Design review of an antibody Fv against a bacterial arsenical resistance operon repressor

Target, the arsenical resistance operon repressor: MEQFAQIFKSLSDPIRLRIVMLLQNEGELCVCDLMAVLGLPQSTVSRHLAYLKRNGWVSDRRQGIWMKYRVSSDCSPLCTDLMKSLLRHAAESHEAERDRSSLESFLKAKSRPCQ

Starting Fv: VH: EVQLVESGGGLVQPGGSLRLSCAASGFTFSDYYMNWVRQAPGKGLEWVGEIQKKSHNGTTHYAESVKGRFTISRDDSKNSLYLQMNSLKTEDTAVYYCARLNGHYEGGYYYNLYFDPWGQGTTVTVSS VL: DIVMTQTPLSLSVTPGQPASISCKSSQSLLYRDGRNYVNWVLQKPGQSPQRLIYEASNRFSGVPDRFSGSGSGTDFTLKISRVEAEDVGVYYCMQVYTDTTFGQGTKLEIK

Computed backbone of the complex, before any changes:
């Protein structure tokens, strides 16, 4: 029961919900991409990503100087089902659309990896 | 003392396969990203690929010139790095070095990134 | 892919004289932390490469102080204030900002 509780607790924060949705939509992002879209400091974004990784929502890899993150391919069946429900109910909200649009604009303007 | 020793080089015909090994000692191998770098005769250094450390599930990535033909693997229980080379071409002729990547992690990025040590190299010759 | 371009590709120097090697990257290697993610590596004749300078200007332990690195962004320089016979070899700049790529190498010879 503790593992199931931690999976739900991971989504009980608006910042973590936004991170998970951004990663699901784009596939793989680095810390600076999330910082730009969320308007948050590196330490805050990194802390939330570490929490999500510890609880099985995201996985990471290094490319160059950056750690890159994605929704874990080893996400449990519960994690997968919650992601589907989240996308169905939240994807068209004002906030989700704003985040998706902001990320698209940021990635298009970006000439190279995080600066 | 920290050491890397490559082995497994030799002569092979085009289209053939060869497996290189790199034996590590003097450090906790599982904590490090490992790389292969090659040098064709009379030419400069060319990065081949990297395998990530154990805590990142050993993800690999490769230079475009070898993608799909070469596979990097590691066995942390044997402190060993491997390079499986398939469908070899004459342009794969080179001395192959393994190298340990050093770096410090800081909240989403790395600094102090450099290769040390390098192995002595093992020679691969692809010719008819 | 970040391209690293070295000039000159070959350099012949009288012992005791200075040498200078240029390295240009196709993209900035300067991150917001103030670091430049470029290293210098030396390959002496018949040997494997060895570390020389990291983050543009920092010498590794055991590297003589006649070696110095400088530059920022896309333009980097390695200088040897007084070339010695043991300095012969091929010098490479390399970037570690996104993956790894090497310059073509600069062969240093004694004249």

The site centred on the target's strands and connecting loop from D60 to Y69, flanked by helical Q42 and S46 and the tail from R112 to Q115. Antibody residues are marked heavy or light, and unmarked residues belong to the target. Numbering is sequential along each chain. All structures and effects on binding were computed rather than measured. Each round was compared with the incumbent, the best design up to that point, and only improvements were carried forward.

Round 1. Changing G to Y at heavy position 58, in CDR-H2, improved predicted binding, and the variant became the incumbent. Neither residue made a steady target contact, so the contacts did not explain the gain.

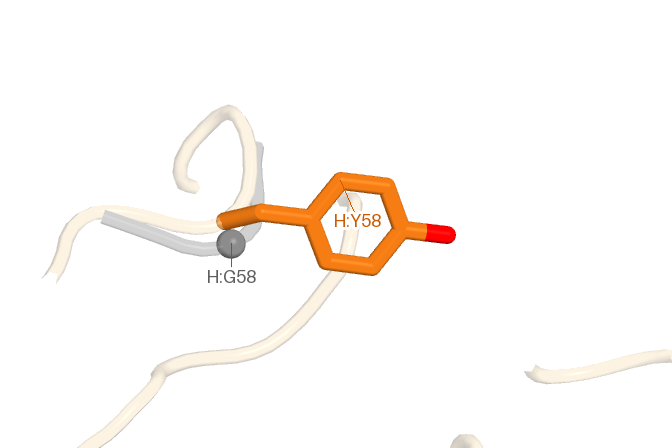
G to Y at heavy position 58, with no target residue near enough to draw; close-ups show old side chains in gray, new ones in orange and target residues in blue. Only one of the repeated predictions is pictured each time, with dashes for its possible hydrogen bonds; the discussion ignores those that don't recur across predictions.

Round 2. With Y to F at light position 97, in CDR-L3, predicted binding was unchanged. Phenylalanine kept the packing and backbone hydrogen bond with I65. It lost a hydrogen bond to the C114 backbone but lay against W66 and R112, suggesting that the hydroxyl was dispensable.

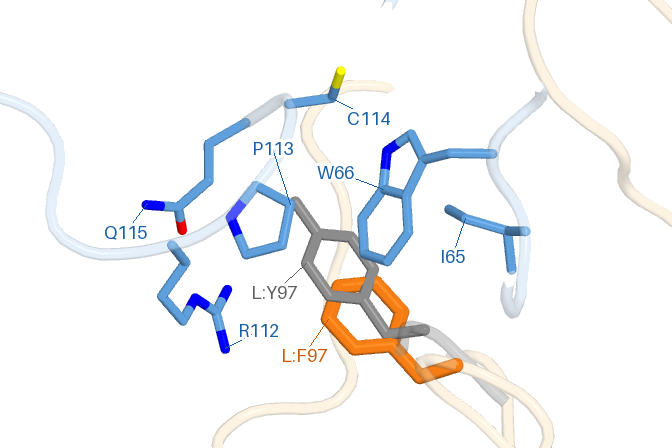
Y to F at light position 97, with target I65, W66, R112 and C114.

Round 3. Q to Y at heavy position 52, in CDR-H2, greatly reduced predicted binding. Glutamine had rested against R61 and R62 and hydrogen-bonded to the R62 backbone. The variant could not be placed reliably on the target, so crowding by the larger ring was only a possible cause.

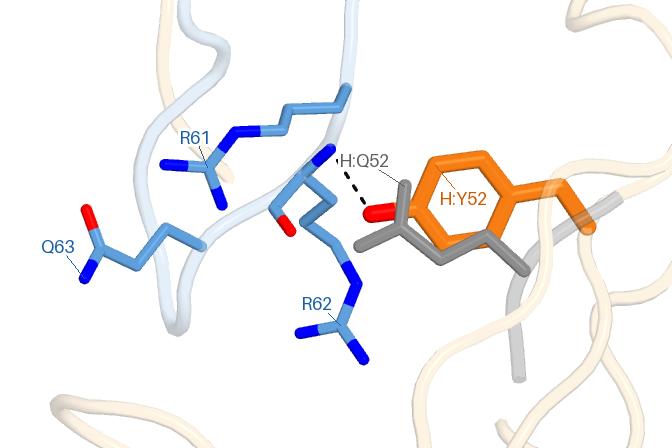
Q to Y at heavy position 52, with target R61, R62 and Q63.

Round 4. After H to I at heavy position 56, in CDR-H2, predicted binding was sharply reduced. Histidine had hydrogen-bonded to the side chain and backbone of D60 while touching D60, R61 and M67. Isoleucine, whose side chain cannot hydrogen-bond, kept only the D60 packing, which probably explained much of the loss. The backbone bonds from heavy E106 and heavy G107 to Q42 also disappeared.

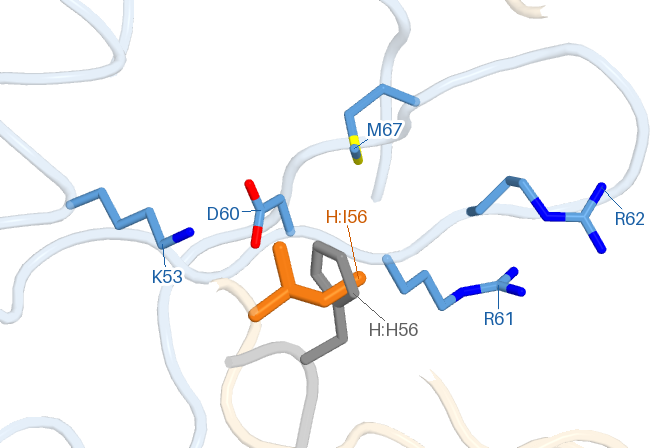
H to I at heavy position 56, with target D60, R61 and M67.

Round 5. V to L at light position 38, in CDR-L1, left predicted binding unchanged. Both residues were hydrophobic, and neither engaged the target consistently.

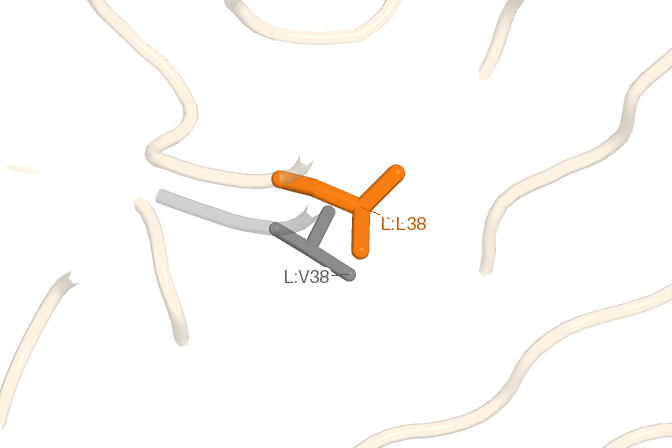
V to L at light position 38, with no target residue near enough to draw.

Round 6. Pairing R to M at light position 32 with V to L at light position 38 made no appreciable difference to predicted binding. In CDR-L1, arginine had hydrogen-bonded to the Q115 backbone. Methionine did so through its own backbone and also packed there, so the positive charge appeared unnecessary. Light L38 again had no steady contact.

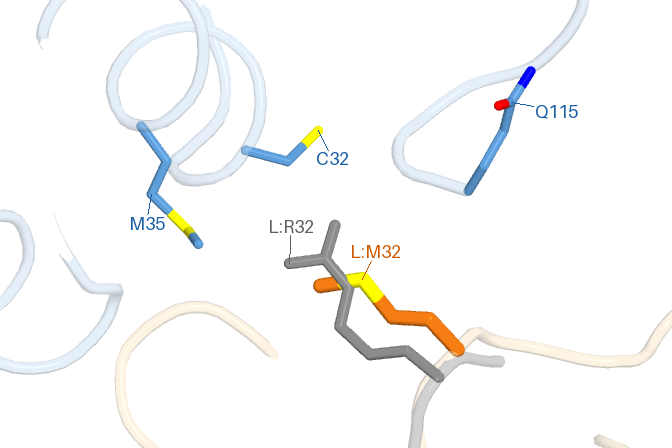
R to M at light position 32, with target C32, M35 and Q115.

Round 7. V to R at light position 96, in CDR-L3, reduced predicted binding. Valine had only grazed G64 and I65, whereas arginine brought a positive charge near R62, probably causing repulsion. Hydrogen bonds from heavy Y105 to Y69 and from heavy E106 to Q42 were also lost.

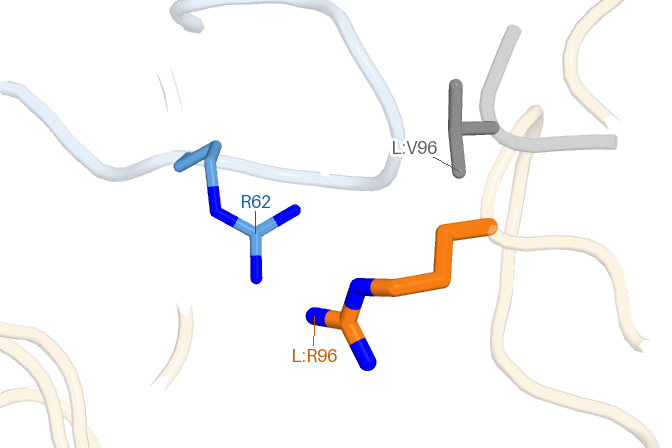
V to R at light position 96, with target R62.

Round 8. With Y to D at heavy position 33, in CDR-H1, predicted binding improved, and the change joined the incumbent. Tyrosine had leaned on R62; aspartate formed a salt bridge with it, suggesting that this arginine favored a complementary charge over ring packing here. New hydrogen bonds also linked heavy N57 to the D60 backbone and light T98 to the G64 backbone, although heavy H56 lost its bond to the D60 backbone.

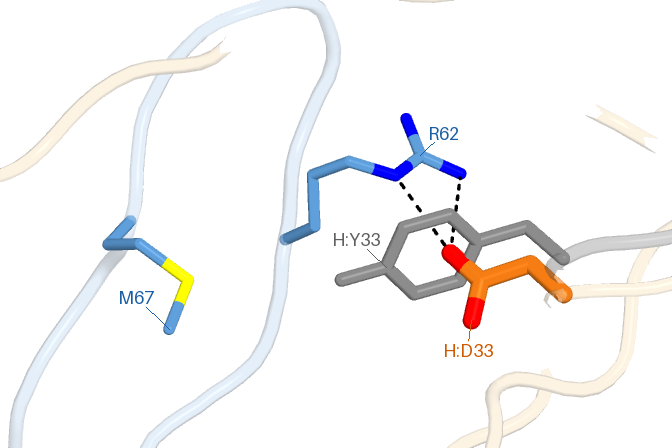
Y to D at heavy position 33, with target R62 and M67.

Round 9. Y to T at light position 31, in CDR-L1, left predicted binding about the same. The ring had covered I65, W66, C114 and Q115, while the smaller threonine merely brushed I65. New packing of heavy Y110 against I65 and W66 may have compensated.

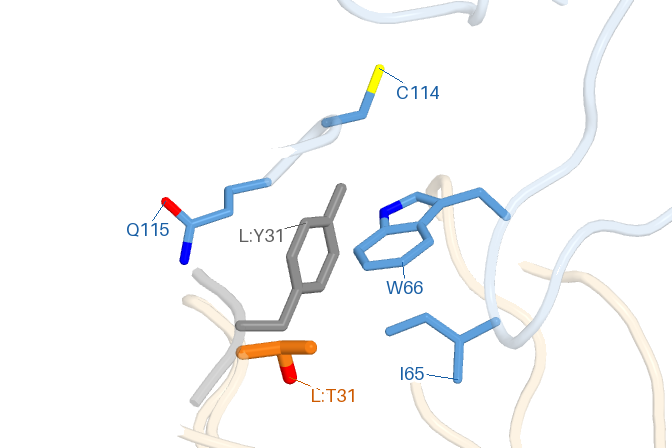
Y to T at light position 31, with target I65, W66, C114 and Q115.

Round 10. Y to I at light position 31 came with R to H at light position 32, and predicted binding was unchanged. Isoleucine scarcely reached I65. Histidine kept the bond to the Q115 backbone but lost arginine's Q115 packing and Q42 bond. Heavy Y110 again gained contact with I65 and W66, possibly offsetting the missing tyrosine.

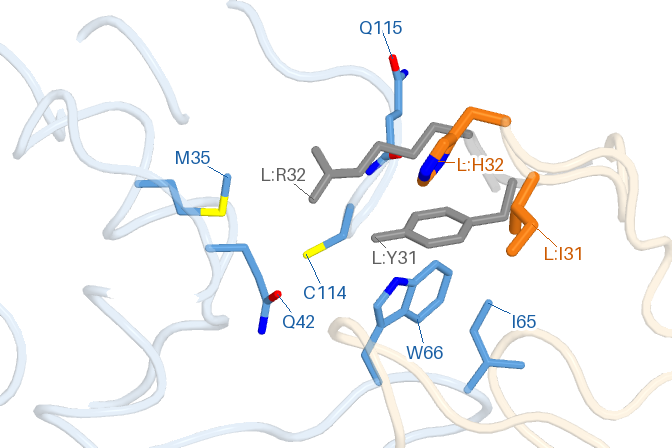
Y to I at light position 31 and R to H at light position 32, with target Q42, I65, W66 and Q115.

Round 11. Together, Q to N at heavy position 52 and Y to F at heavy position 109 improved predicted binding, and both entered the incumbent. The shorter amide kept its bond to the R62 backbone without packing there. In CDR-H3, phenylalanine lay against Q42, whereas tyrosine had met I65 and W66. Heavy H61 gained contact with Q63, and light Y97 gained hydrogen bonds to W66 and R112. Neither change was tested alone, so the credit belonged to the pair.

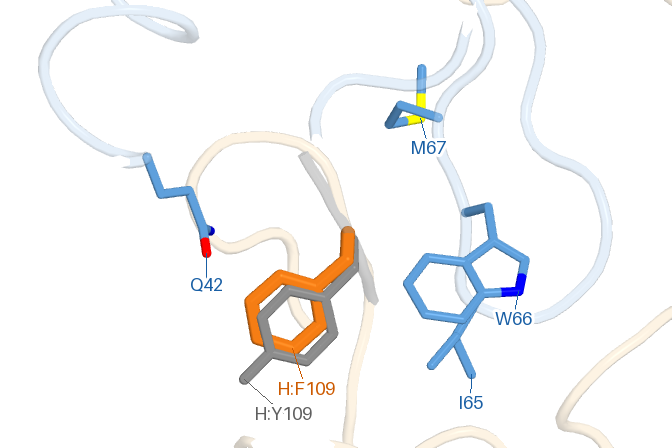
Y to F at heavy position 109, with target Q42, I65, W66 and M67.

Round 12. After S to I at light position 28, in CDR-L1, predicted binding held steady. The hydrogen bond to R112 came from the antibody backbone and survived. Isoleucine added packing against R112 without evident benefit.

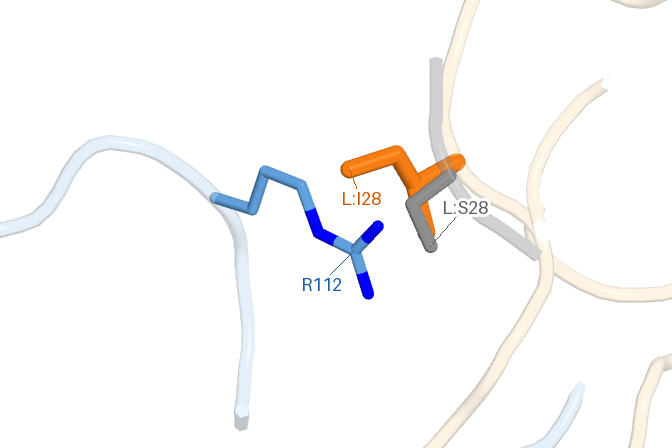
S to I at light position 28, with target R112.

Round 13. R to Q at light position 32 left predicted binding unchanged. Glutamine gave up the hydrogen bond and packing at Q115 and only skimmed M35, Q42 and Q115, suggesting that this hold on the tail contributed little.

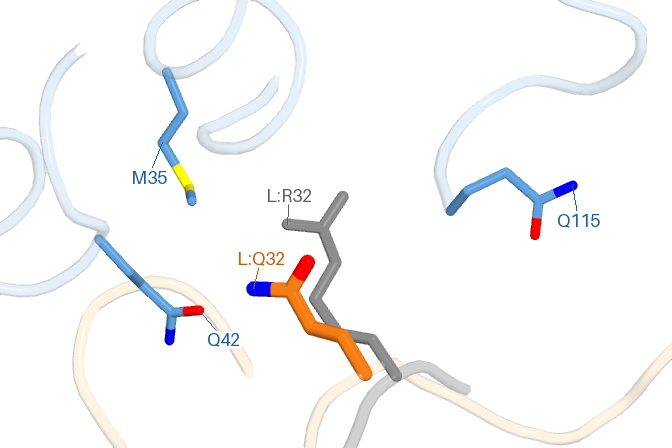
R to Q at light position 32, with target M35, Q42 and Q115.

Round 14. With N to D at heavy position 57 and G to A at heavy position 107, predicted binding stayed level. In CDR-H2, aspartate traded a bond to the D60 backbone for a hydrogen bond to S59 and a salt bridge with R70. In CDR-H3, alanine retained the backbone bond to Q42 and added packing. Light Y97 lost its bond to W66, and the extra contacts yielded no net gain.

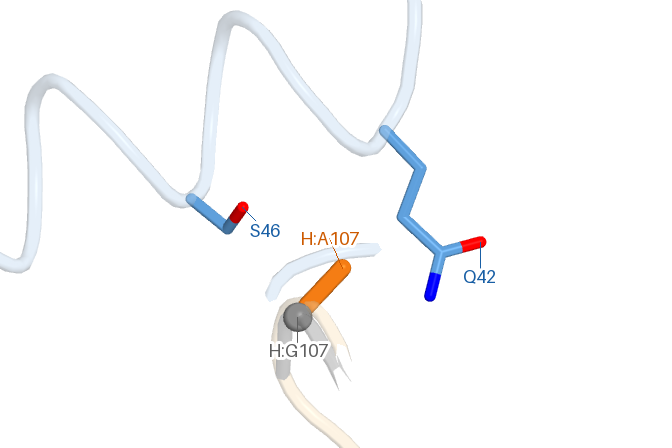
G to A at heavy position 107, with target Q42 and S46.

Round 15. Combining S to D at heavy position 55 with Y to H at light position 97 did not shift predicted binding. The CDR-H2 aspartate kept a backbone bond to target K53 and added a salt bridge with it. Histidine retained only the backbone bond with I65, losing tyrosine's packing and other hydrogen bonds. A gain and a loss may have cancelled, or both may have been minor.

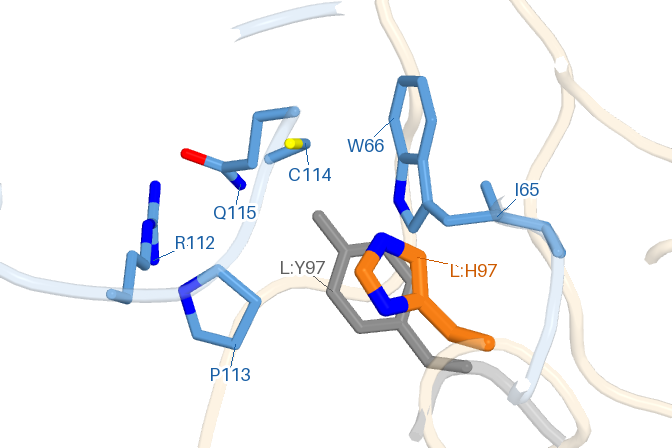
Y to H at light position 97, with target I65, W66, R112 and C114.

Round 16. F back to Y at heavy position 109, together with D to N at light position 99, left predicted binding unchanged. Tyrosine touched I65 and W66 as well as Q42, while the CDR-L3 asparagine lost aspartate's hydrogen bond and packing with Q63. This hinted that either ring suited heavy position 109, though the second change prevented a clean comparison.

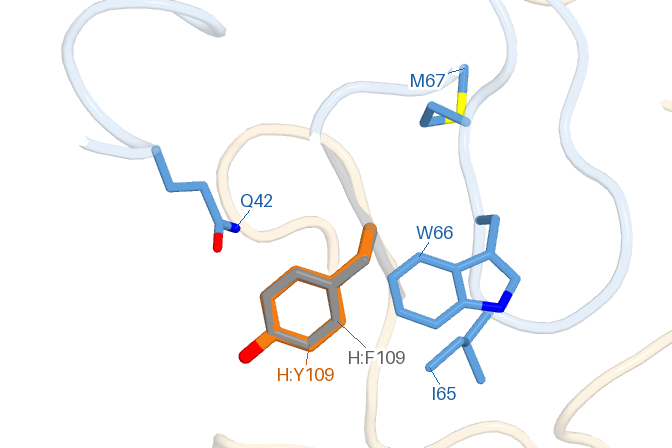
F to Y at heavy position 109, with target Q42, I65, W66 and M67.

Round 17. L to K at heavy position 101 and Y to D at heavy position 110, both in CDR-H3, greatly reduced predicted binding. Lysine put a positive charge beside R62, which leucine had hardly touched. Aspartate formed a salt bridge with R62 but gave up tyrosine's packing against R62 and M67 and its backbone bond with I65. The bridge from heavy E50 to R62 also disappeared. Repulsion and lost packing were both plausible causes, and neither was isolated.

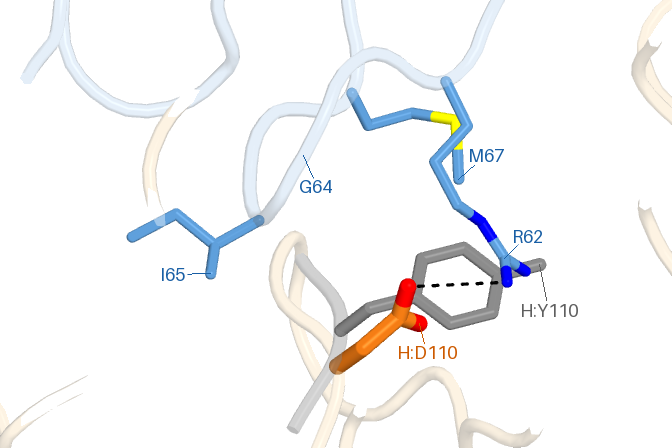
Y to D at heavy position 110, with target R62, G64, I65 and M67.

The best design overall was the incumbent from round 11: VH: EVQLVESGGGLVQPGGSLRLSCAASGFTFSDYDMNWVRQAPGKGLEWVGEINKKSHNYTTHYAESVKGRFTISRDDSKNSLYLQMNSLKTEDTAVYYCARLNGHYEGGFYYNLYFDPWGQGTTVTVSS VL: DIVMTQTPLSLSVTPGQPASISCKSSQSLLYRDGRNYVNWVLQKPGQSPQRLIYEASNRFSGVPDRFSGSGSGTDFTLKISRVEAEDVGVYYCMQVYTDTTFGQGTKLEIK

It differed from the start by four heavy-chain changes: Y to D at position 33, Q to N at position 52, G to Y at position 58 and Y to F at position 109. Its predicted binding was greatly improved over the start, and its interface was modelled with confidence.

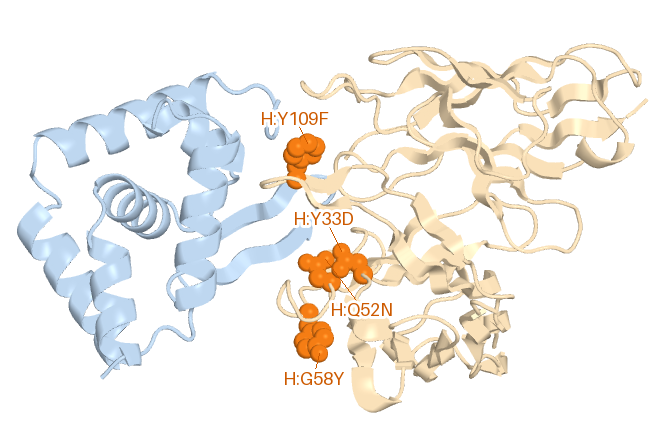
The final complex, with the target in pale blue, the antibody in pale orange and side chains that differ from the start as orange spheres.

The predictions favored an interface built around R62, with acidic side chains at heavy positions 33 and 50 and a compact amide at heavy position 52 reaching its backbone. They favored histidine at heavy position 56 to hydrogen-bond with D60 and, for reasons the contacts did not reveal, tyrosine over glycine at heavy position 58. In the preferred design, heavy G108 and heavy Y110 paired with the backbone of M67 and I65, while aromatic rings at heavy positions 105, 109 and 110 covered M67, Q42 and R62. Light positions 28, 31, 32 and 97 tolerated the replacements tried without gaining from them. The predictions argued against added positive charge near R62, a bulky ring at heavy position 52, an aliphatic residue at heavy position 56, and trading heavy Y110 for an acid, at least alongside lysine at heavy position 101.